Editing a nanobody against bacterial S-adenosylmethionine decarboxylase proenzyme

The target, S-adenosylmethionine decarboxylase proenzyme: MNDHARTMTAARADAVDAAPREPDGQGQALSLCQEGGLLFAGRHLLIELWGANHLTSEPDIRRILQDAVAACRATLLSIDLHTFSPTHGISGVAVLGESHMSIHTWPEHAYAAVDIFMCGSLDPRKAIPVLKRGFQPKQVQIMEVKRGVMDADALVR

The starting nanobody, numbered sequentially along its chain: EVQLVESGGGLVQAGGSLRLSCAASGFTISDSSVYWYRQAPGKEREWVAAILAMGFTLYADSVKGRFTISRDNSKNTVYLQMNSLKPEDTAVYYCNVNALEDKNKAKTYWGQGTQVTVSS

Predicted structure:
């Protein structure tokens, strides 16, 4: 039997999940969260950014969303942004491993609407400091909604 | 070709310090979030620290106050300064990047790892 004095080494680019929570077990109850006797699919943040800057720059928004995803330790798969005339508002989505983050900007009102949906072990609130530094809003309002709520006792049966 | 090469590992007594380096080639390291992970024998790989493109630094609770991640853009290199090392910090340490390619698709790259051994 070979002695493993060193652990396995990754040498090449690979589609490896960067989510650091628990090991990605193939057989576990996927994506469900439990809190206070409730079982639910995920957390959804609705984030209002008022008096915000950098609302017309696709490169700036791309960088902010990348970092927001990284702050949550979610796996980024892609970002798609679209700029609208005549205001140069931007609509877009970051696709994550079984999650998403979206944005709409209204530069004419200095406002951006961001929503972040993440499965239970991920905490979308960790994106907030990144969004604040990137967009420099004067005011932030946040609503958190649990999605897919069910009774944990009912599922046992 | 994108490559990440870790270095700076070694054997150190408990309470000692090491500085790990993650040198990048084939891309600009400051354009991406860079992570450090570690894997102890018989255990799963665990996240240790990250430095984001915008400069935010993040740490696992087990290393906060002892480890510091930093970046030197002129050398295209990320560092992990590890102080007050404990035997439970013994692991192979990996750096990792999740980079956007073609503006909108992300791809993950890993280094080969560097061994850190902390003796009591």
């Amino acid at each position: 039997m070979n002695d493993h004095a060193r652990t396995m080494t990754a040498a090449r680019a690979d589609a490896v999940d960067a989510a650091p929570r628990e090991p990605d077990g193939q057989g576990q109850a996927l994506s469900l969260c439990q809190e206070g006797g409730l079982l639910f699919a995920g957390r959804h943040l609705l984030i209002e950014l008022w008096g915000a800057n950098h609302l017309t720059s696709e490169p700036d928004i791309r960088r902010i969303l990348q970092d927001a995803v990284a702050a949550c330790r979610a796996t980024l798969l892609s970002i798609d942004l679209h700029t609208f005339s005549p205001t140069h508002g931007i609509s877009g989505v970051a696709v994550l491993g079984e999650s998403h983050m979206s944005i709409h900007t209204w530069p004419e009102h200095a406002y951006a609407a961001v929503d972040i949906f993440m499965c239970g072990s991920l905490d979308p609130r960790k994106a907030i400091p990144v969004l604040k530094r990137g967009f420099q809003p004067k005011q932030v309002q946040i609503m958190e909604v649990k999605r897919g709520v069910m009774d944990a006792d009912a599922l046992v049966r | 070709e994108v490559q990440l090469v870790e270095s700076g590992g070694g054997l150190v007594q408990a309470g000692g310090s090491l500085r790990l380096s993650c040198a990048a080639s084939g891309f600009t390291i400051s354009d991406s979030s860079v992570y450090w992970y570690r894997q102890a024998p018989g255990k799963e790989r665990e996240w240790v620290a990250a430095i984001l493109a915008m400069g935010f630094t993040l740490y696992a609770d087990s290393v906060k106050g002892r480890f510091t991640i930093s970046r030197d853009n002129s050398k295209n290199t990320v560092y992990l300064q590890m102080n007050s090392l404990k035997p439970e910090d013994t692991a192979v340490y990996y750096c990792n990047v999740n980079a956007l390619e073609d503006k909108n698709k992300a791809k993950t790259y890993w280094g080969q790892g560097t061994q850190v051994t902390v003796s009591s």

All structures here are computer models, and all effects on binding are predicted from them rather than measured.

Problem: What does S33V, replacing a small polar side chain in CDR1 with a hydrophobic one, do?

Solution: It is predicted to improve binding and enters the working design. Serine's hydrogen bond to target D67 gives way to valine resting against target A70, a plausible nonpolar match on this helix. The pose also shifts, adding a backbone hydrogen bond from binder D31 to target Q66 and bringing binder A53 against target R63.

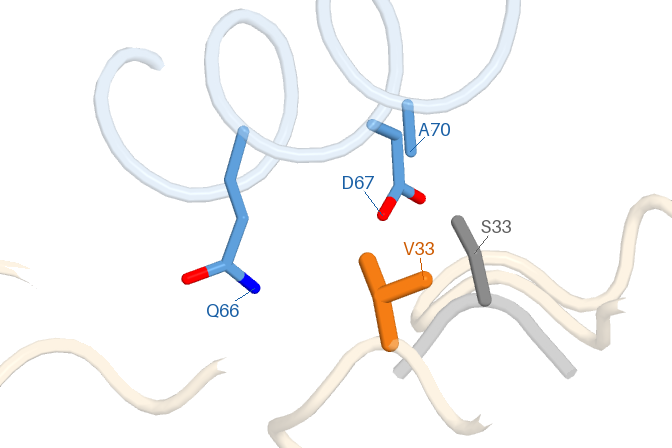
S33V near target Q66, D67 and A70, with the old side chain gray, the new one orange and target residues blue. Each close-up shows one of several predicted models, with close polar atoms joined by dashes; the discussion ignores those that don't recur across predictions.

Problem: How does A53K, adding a positive charge to CDR2, fare?

Solution: Predicted binding is about the same, so alanine stays. Lysine lies along target R63, Q66 and D67 and hydrogen-bonds to Q66. Repulsion from R63 and the loss of binder D31's backbone bond may cancel any benefit.

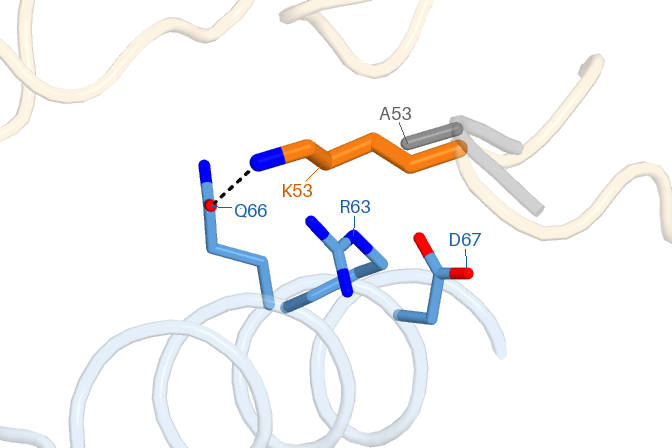
A53K beside target R63, Q66 and D67, with the old binder laid onto the new pose.

Problem: What follows from L58D, which puts an acid in CDR2?

Solution: A predicted loss, and leucine is kept. It only grazes target A70 and A71, but aspartate holds no lasting contact at all. A charged group probably suits this nonpolar patch poorly.

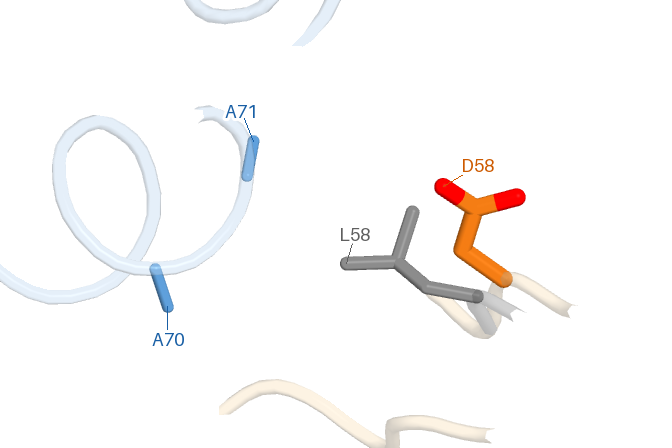
L58D with target A70 and A71.

Problem: Does an aromatic ring in CDR2, through L52Y, make a difference?

Solution: Little change is expected, and the edit is dropped. Tyrosine meets target D67 and A71 just as leucine does, while the binder's framework residue W47 loses contact with target R73.

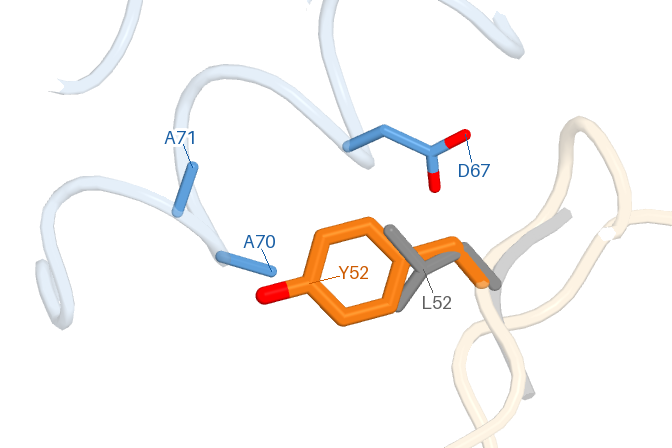
L52Y near target D67, A70 and A71, with the old binder laid onto the new pose.

Problem: What about removing a CDR2 ring with F56L?

Solution: The prediction hardly moves, so phenylalanine remains. Its ring sits against target V130 and R133, which leucine only brushes. New contacts from binder Y35 to target A70 and binder L58 to target A71 may compensate.

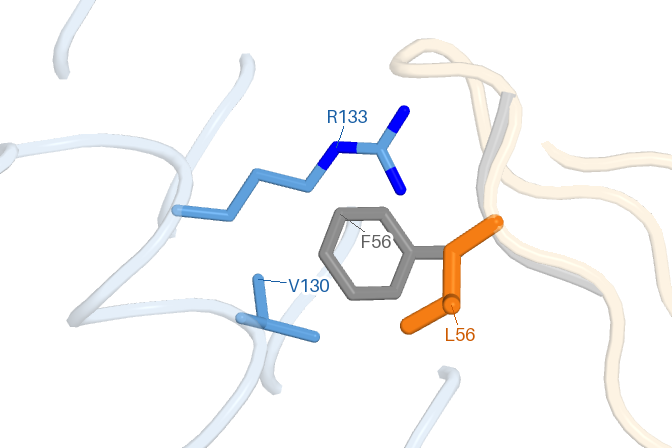
F56L near target V130 and R133, with the old binder laid onto the new pose.

Problem: What happens when M54L in CDR2 comes with N104G and T108R in CDR3?

Solution: The step is expected to help, and all three edits join the working design. L54 gives up methionine's contact with target R63, keeps I64 and D67, and adds a backbone hydrogen bond to target R133. G104 preserves the backbone pairing with target I79, which needs no side chain, and R108 lightly touches target V16 and D17. No single edit can be credited.

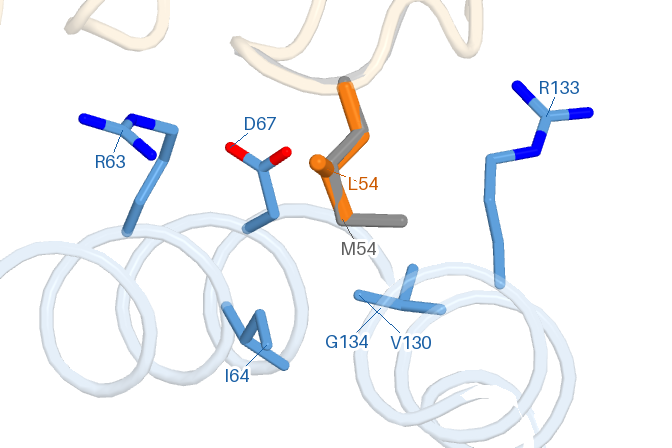
M54L among target R63, I64, D67 and R133, with the old binder laid onto the new pose.

Problem: How does F56A, cutting this CDR2 side chain to a methyl group, turn out?

Solution: Predicted binding holds level, and the edit is not adopted. Alanine loses the ring's contacts with target P129, V130 and R133. The contacts do not explain why this costs so little, but both edits at binder position 56 suggest the ring is dispensable.

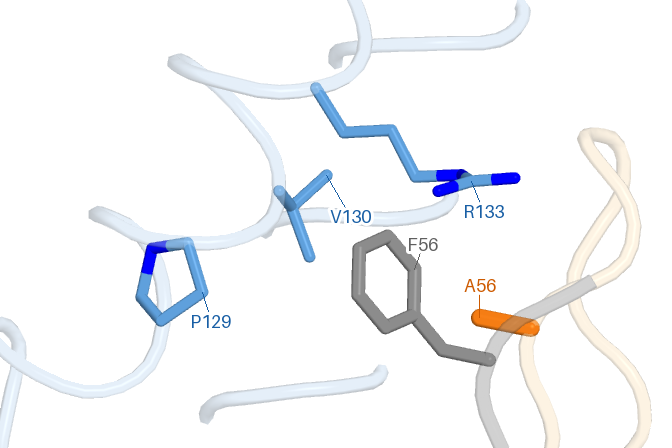
F56A with target P129, V130 and R133.

Problem: What comes of L54F and L58V in CDR2, together with R108M in CDR3?

Solution: A large predicted loss, so none is kept. F54 spreads onto target V130, R133 and G134 but loses the backbone hydrogen bond to R133. V58 falls out of contact, and M108 just reaches target A13. The ring may pry CDR2 out of position, although this step cannot separate the edits.

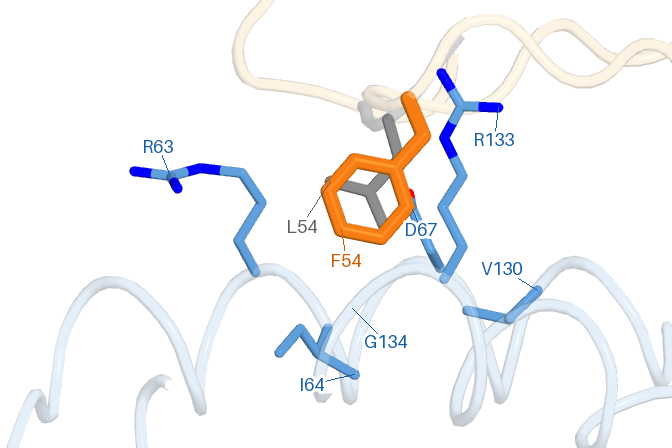
L54F among target I64, D67, V130, R133 and G134.

Problem: And an edit in each loop, with D31L in CDR1, L54Q in CDR2 and K107Y in CDR3?

Solution: The set is predicted to impair binding and is discarded. L31 forfeits aspartate's salt bridge to target R63 and backbone bond to target Q66. Q54 adds hydrogen bonds to target D67 and G134 but leaves I64, while Y107 meets target A15. Losing a charge pair and a hydrophobic contact may outweigh these additions.

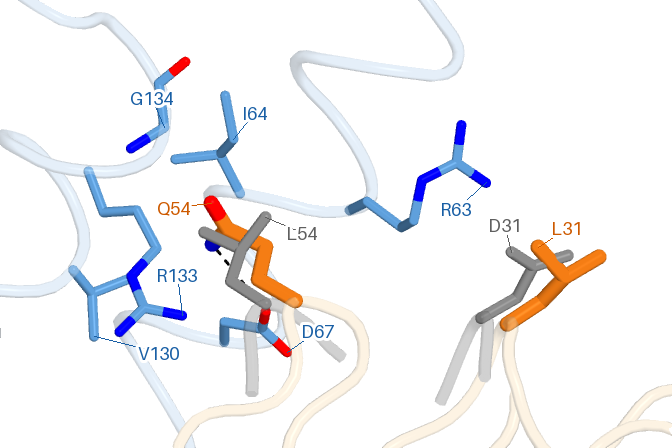
L54Q and D31L near target R63, I64, D67, R133 and G134.

Problem: Does K105R, exchanging one positive CDR3 residue for another, matter?

Solution: It is neutral in the prediction, and lysine stays. Either side chain only skims the target strand at L77 and S78, so the exchange probably has little to act on.

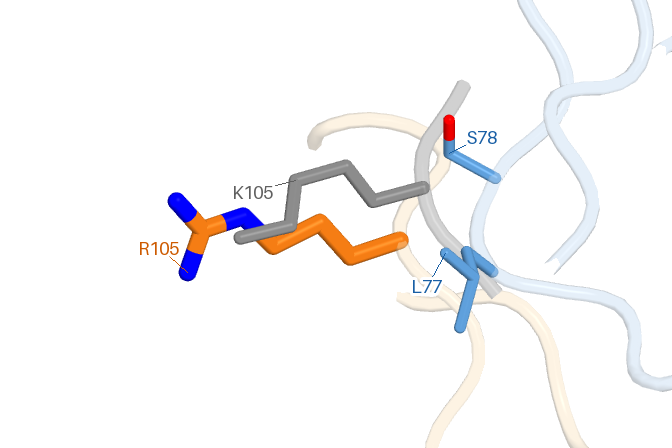
K105R beside target L77 and S78.

Problem: What do N98Y, L100M and A106L do together in CDR3?

Solution: They are expected to hurt, and the working design stands. Y98 loses asparagine's hydrogen bond to the backbone of target L76. M100 retains target R62 but lets go of Q66, L76 and I79, and L106 loses the backbone pairing with target L77. A looser hold on this strand is the likely cause, despite new contacts that include a salt bridge from binder R108 to target E22.

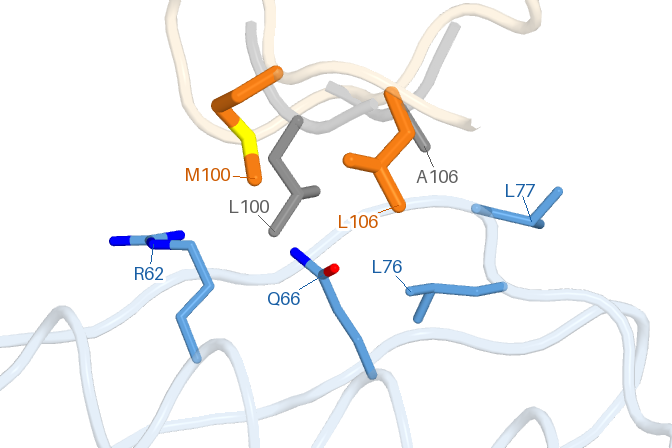
A106L and L100M near target R62, Q66, L76 and L77, with the old binder laid onto the new pose.

Problem: What if L100V alone shortens that CDR3 side chain?

Solution: No real change is predicted, so leucine is retained. Valine misses target L76 but still reaches R62, Q66 and I79, which may be enough. Binder Q112 also gains a hydrogen bond to target T9.

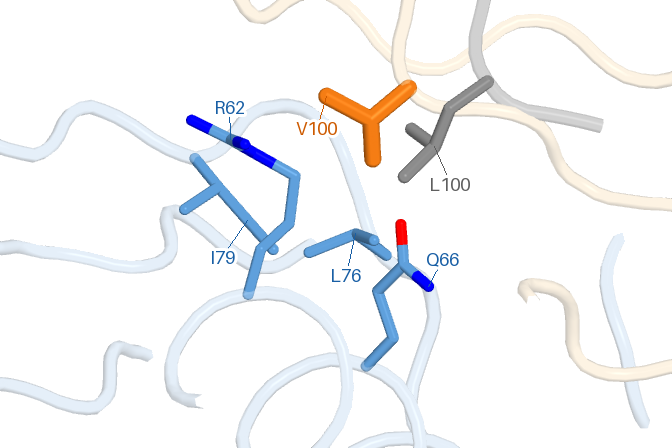
L100V among target R62, Q66, L76 and I79.

Problem: How does CDR2 take a small branched side chain, with A53V?

Solution: Expected binding is much as before, and alanine stays. Valine adds contact with target D67, and binder L52 meets target A70. Binder R108 gains a salt bridge to target E22 as binder D31 loses its own to target R63, perhaps an even trade.

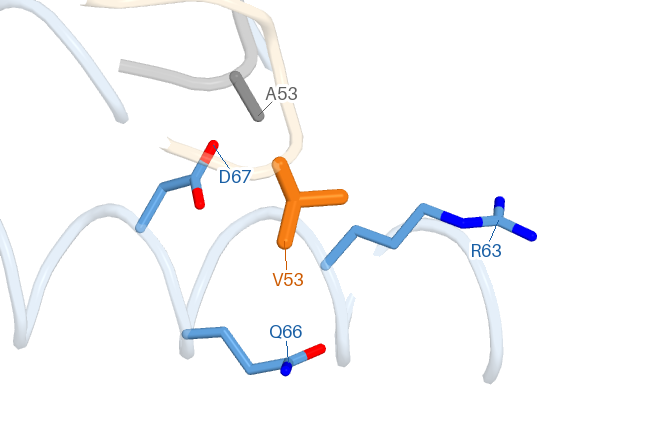
A53V beside target R63, Q66 and D67.

Problem: What is the effect of R108K, late in CDR3?

Solution: Neither gain nor loss is predicted, and arginine remains. Lysine replaces faint contacts at target V16 and D17 with a salt bridge to target E22. Such pairs often yield little where water competes for the charges, which may apply here.

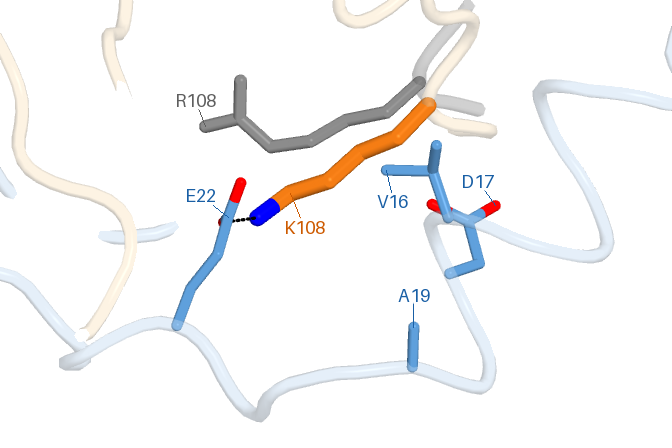
R108K near target V16, D17, A19 and E22.

Problem: Where do V33H in CDR1, G55A in CDR2 and L100S in CDR3 lead?

Solution: The step is predicted to impair binding severely and is rejected. The variant cannot be placed reliably, so its contacts are unknown. In the working design, V33 lies against target Q66 and A70, G55 grazes target R133, and L100 spans target R62, Q66, L76 and I79. Making two hydrophobic contact residues polar could explain the loss, as could restricting the backbone at the glycine.

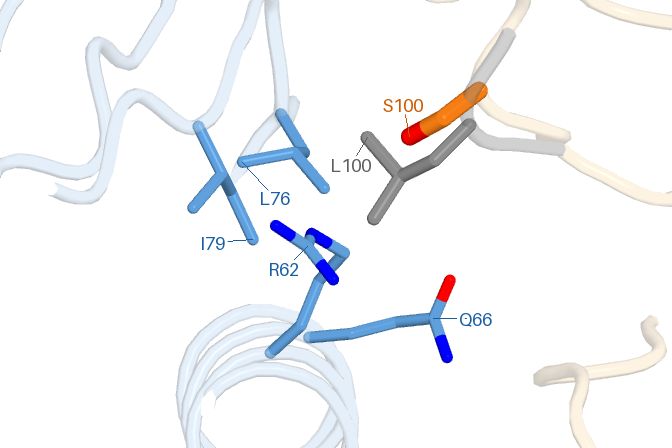
L100S near target R62, Q66, L76 and I79, with the variant laid onto the earlier design's pose.

Problem: What does a much larger CDR3 side chain do, in L100W?

Solution: Modelled binding is essentially unchanged, and leucine stays. Tryptophan touches the same target residues, R62, Q66, L76 and I79, while binder A106 loses its snug fit against target L77. The site appears to accept hydrophobic groups of quite different sizes.

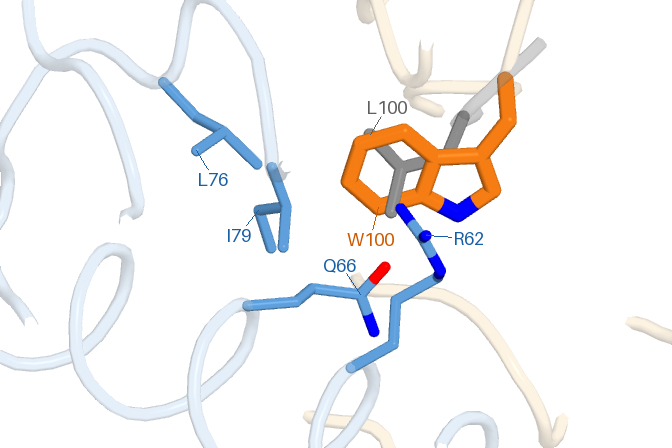
L100W among target R62, Q66, L76 and I79.

Problem: How does A53I, placing isoleucine in CDR2, compare?

Solution: It brings a predicted gain and is carried forward. Isoleucine extends alanine's contact with target R63 to Q66 and D67, keeping the backbone bond to D67. Binder L52 meets target A70, though binder D31 loses both its salt bridge and its backbone bond. Isoleucine may suit this helix because it reaches further than valine without lysine's charge.

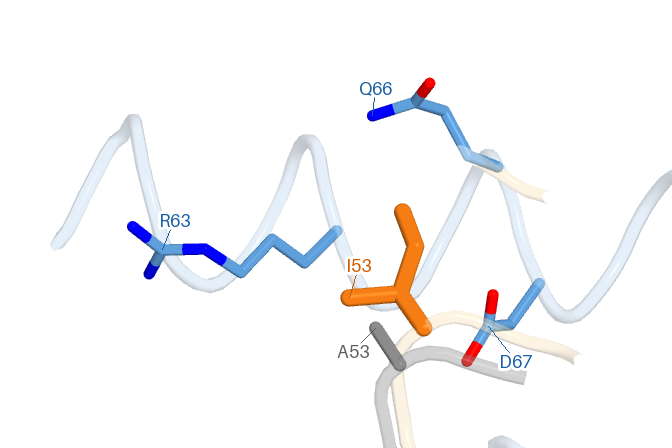
A53I beside target R63, Q66 and D67.

Problem: What happens when N98A removes an amide from CDR3?

Solution: The prediction is about level, so asparagine is kept. Alanine loses the hydrogen bond to the backbone of target L76 and only brushes target Q66. New contacts from binder Y109 to target A13, and between the backbones of binder W110 and target R12, may make up the difference.

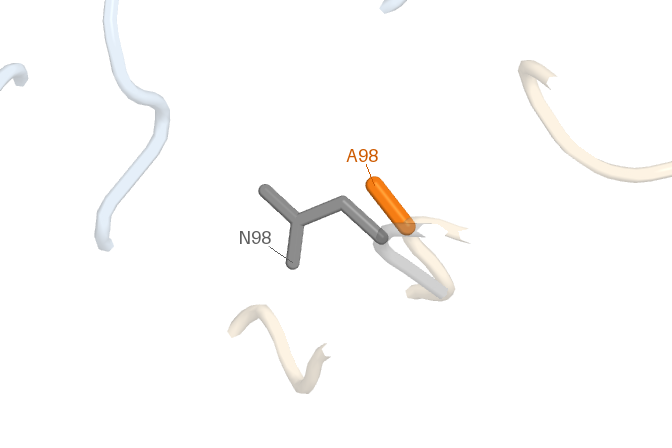
N98A, with the old binder laid onto the new pose.

The best design overall carries S33V, A53I, M54L, N104G and T108R. It is predicted to bind far better than the start, with a confidently modelled interface.

Its sequence: EVQLVESGGGLVQAGGSLRLSCAASGFTISDSVVYWYRQAPGKEREWVAAILILGFTLYADSVKGRFTISRDNSKNTVYLQMNSLKPEDTAVYYCNVNALEDKGKAKRYWGQGTQVTVSS

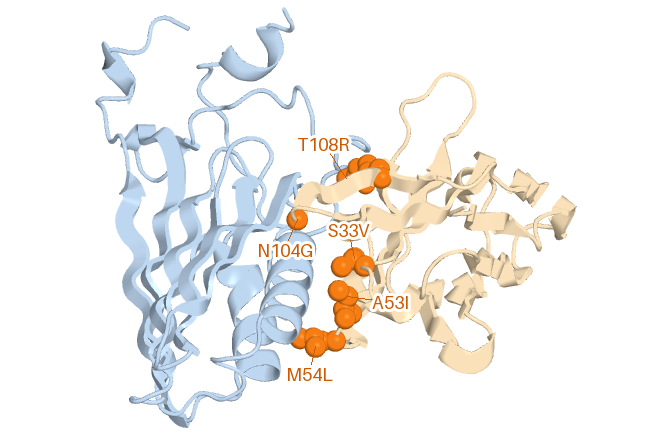
The final complex, with the target pale blue, the binder pale orange and side chains that differ from the start as orange spheres.

The predictions favor hydrophobic side chains along the target helix from R63 to A71: valine at binder position 33, isoleucine at 53, and leucine at 52 and 54, with CDR2 backbone hydrogen bonds to target D67 and R133. They also favor a CDR3 that pairs its backbone with target I79 and L77, here through the small G104 and A106, beside a hydrophobic residue at binder position 100, where leucine, valine and tryptophan do about equally well. Binder positions 56 and 105 seem indifferent to the substitutions tried.

The predictions argue against aspartate at binder position 58. Less certainly, because these edits came in groups, they disfavor phenylalanine or glutamine at 54, polar residues at 33 and 100, and added bulk at 106. An extra salt bridge or hydrogen bond does not by itself ensure a predicted gain.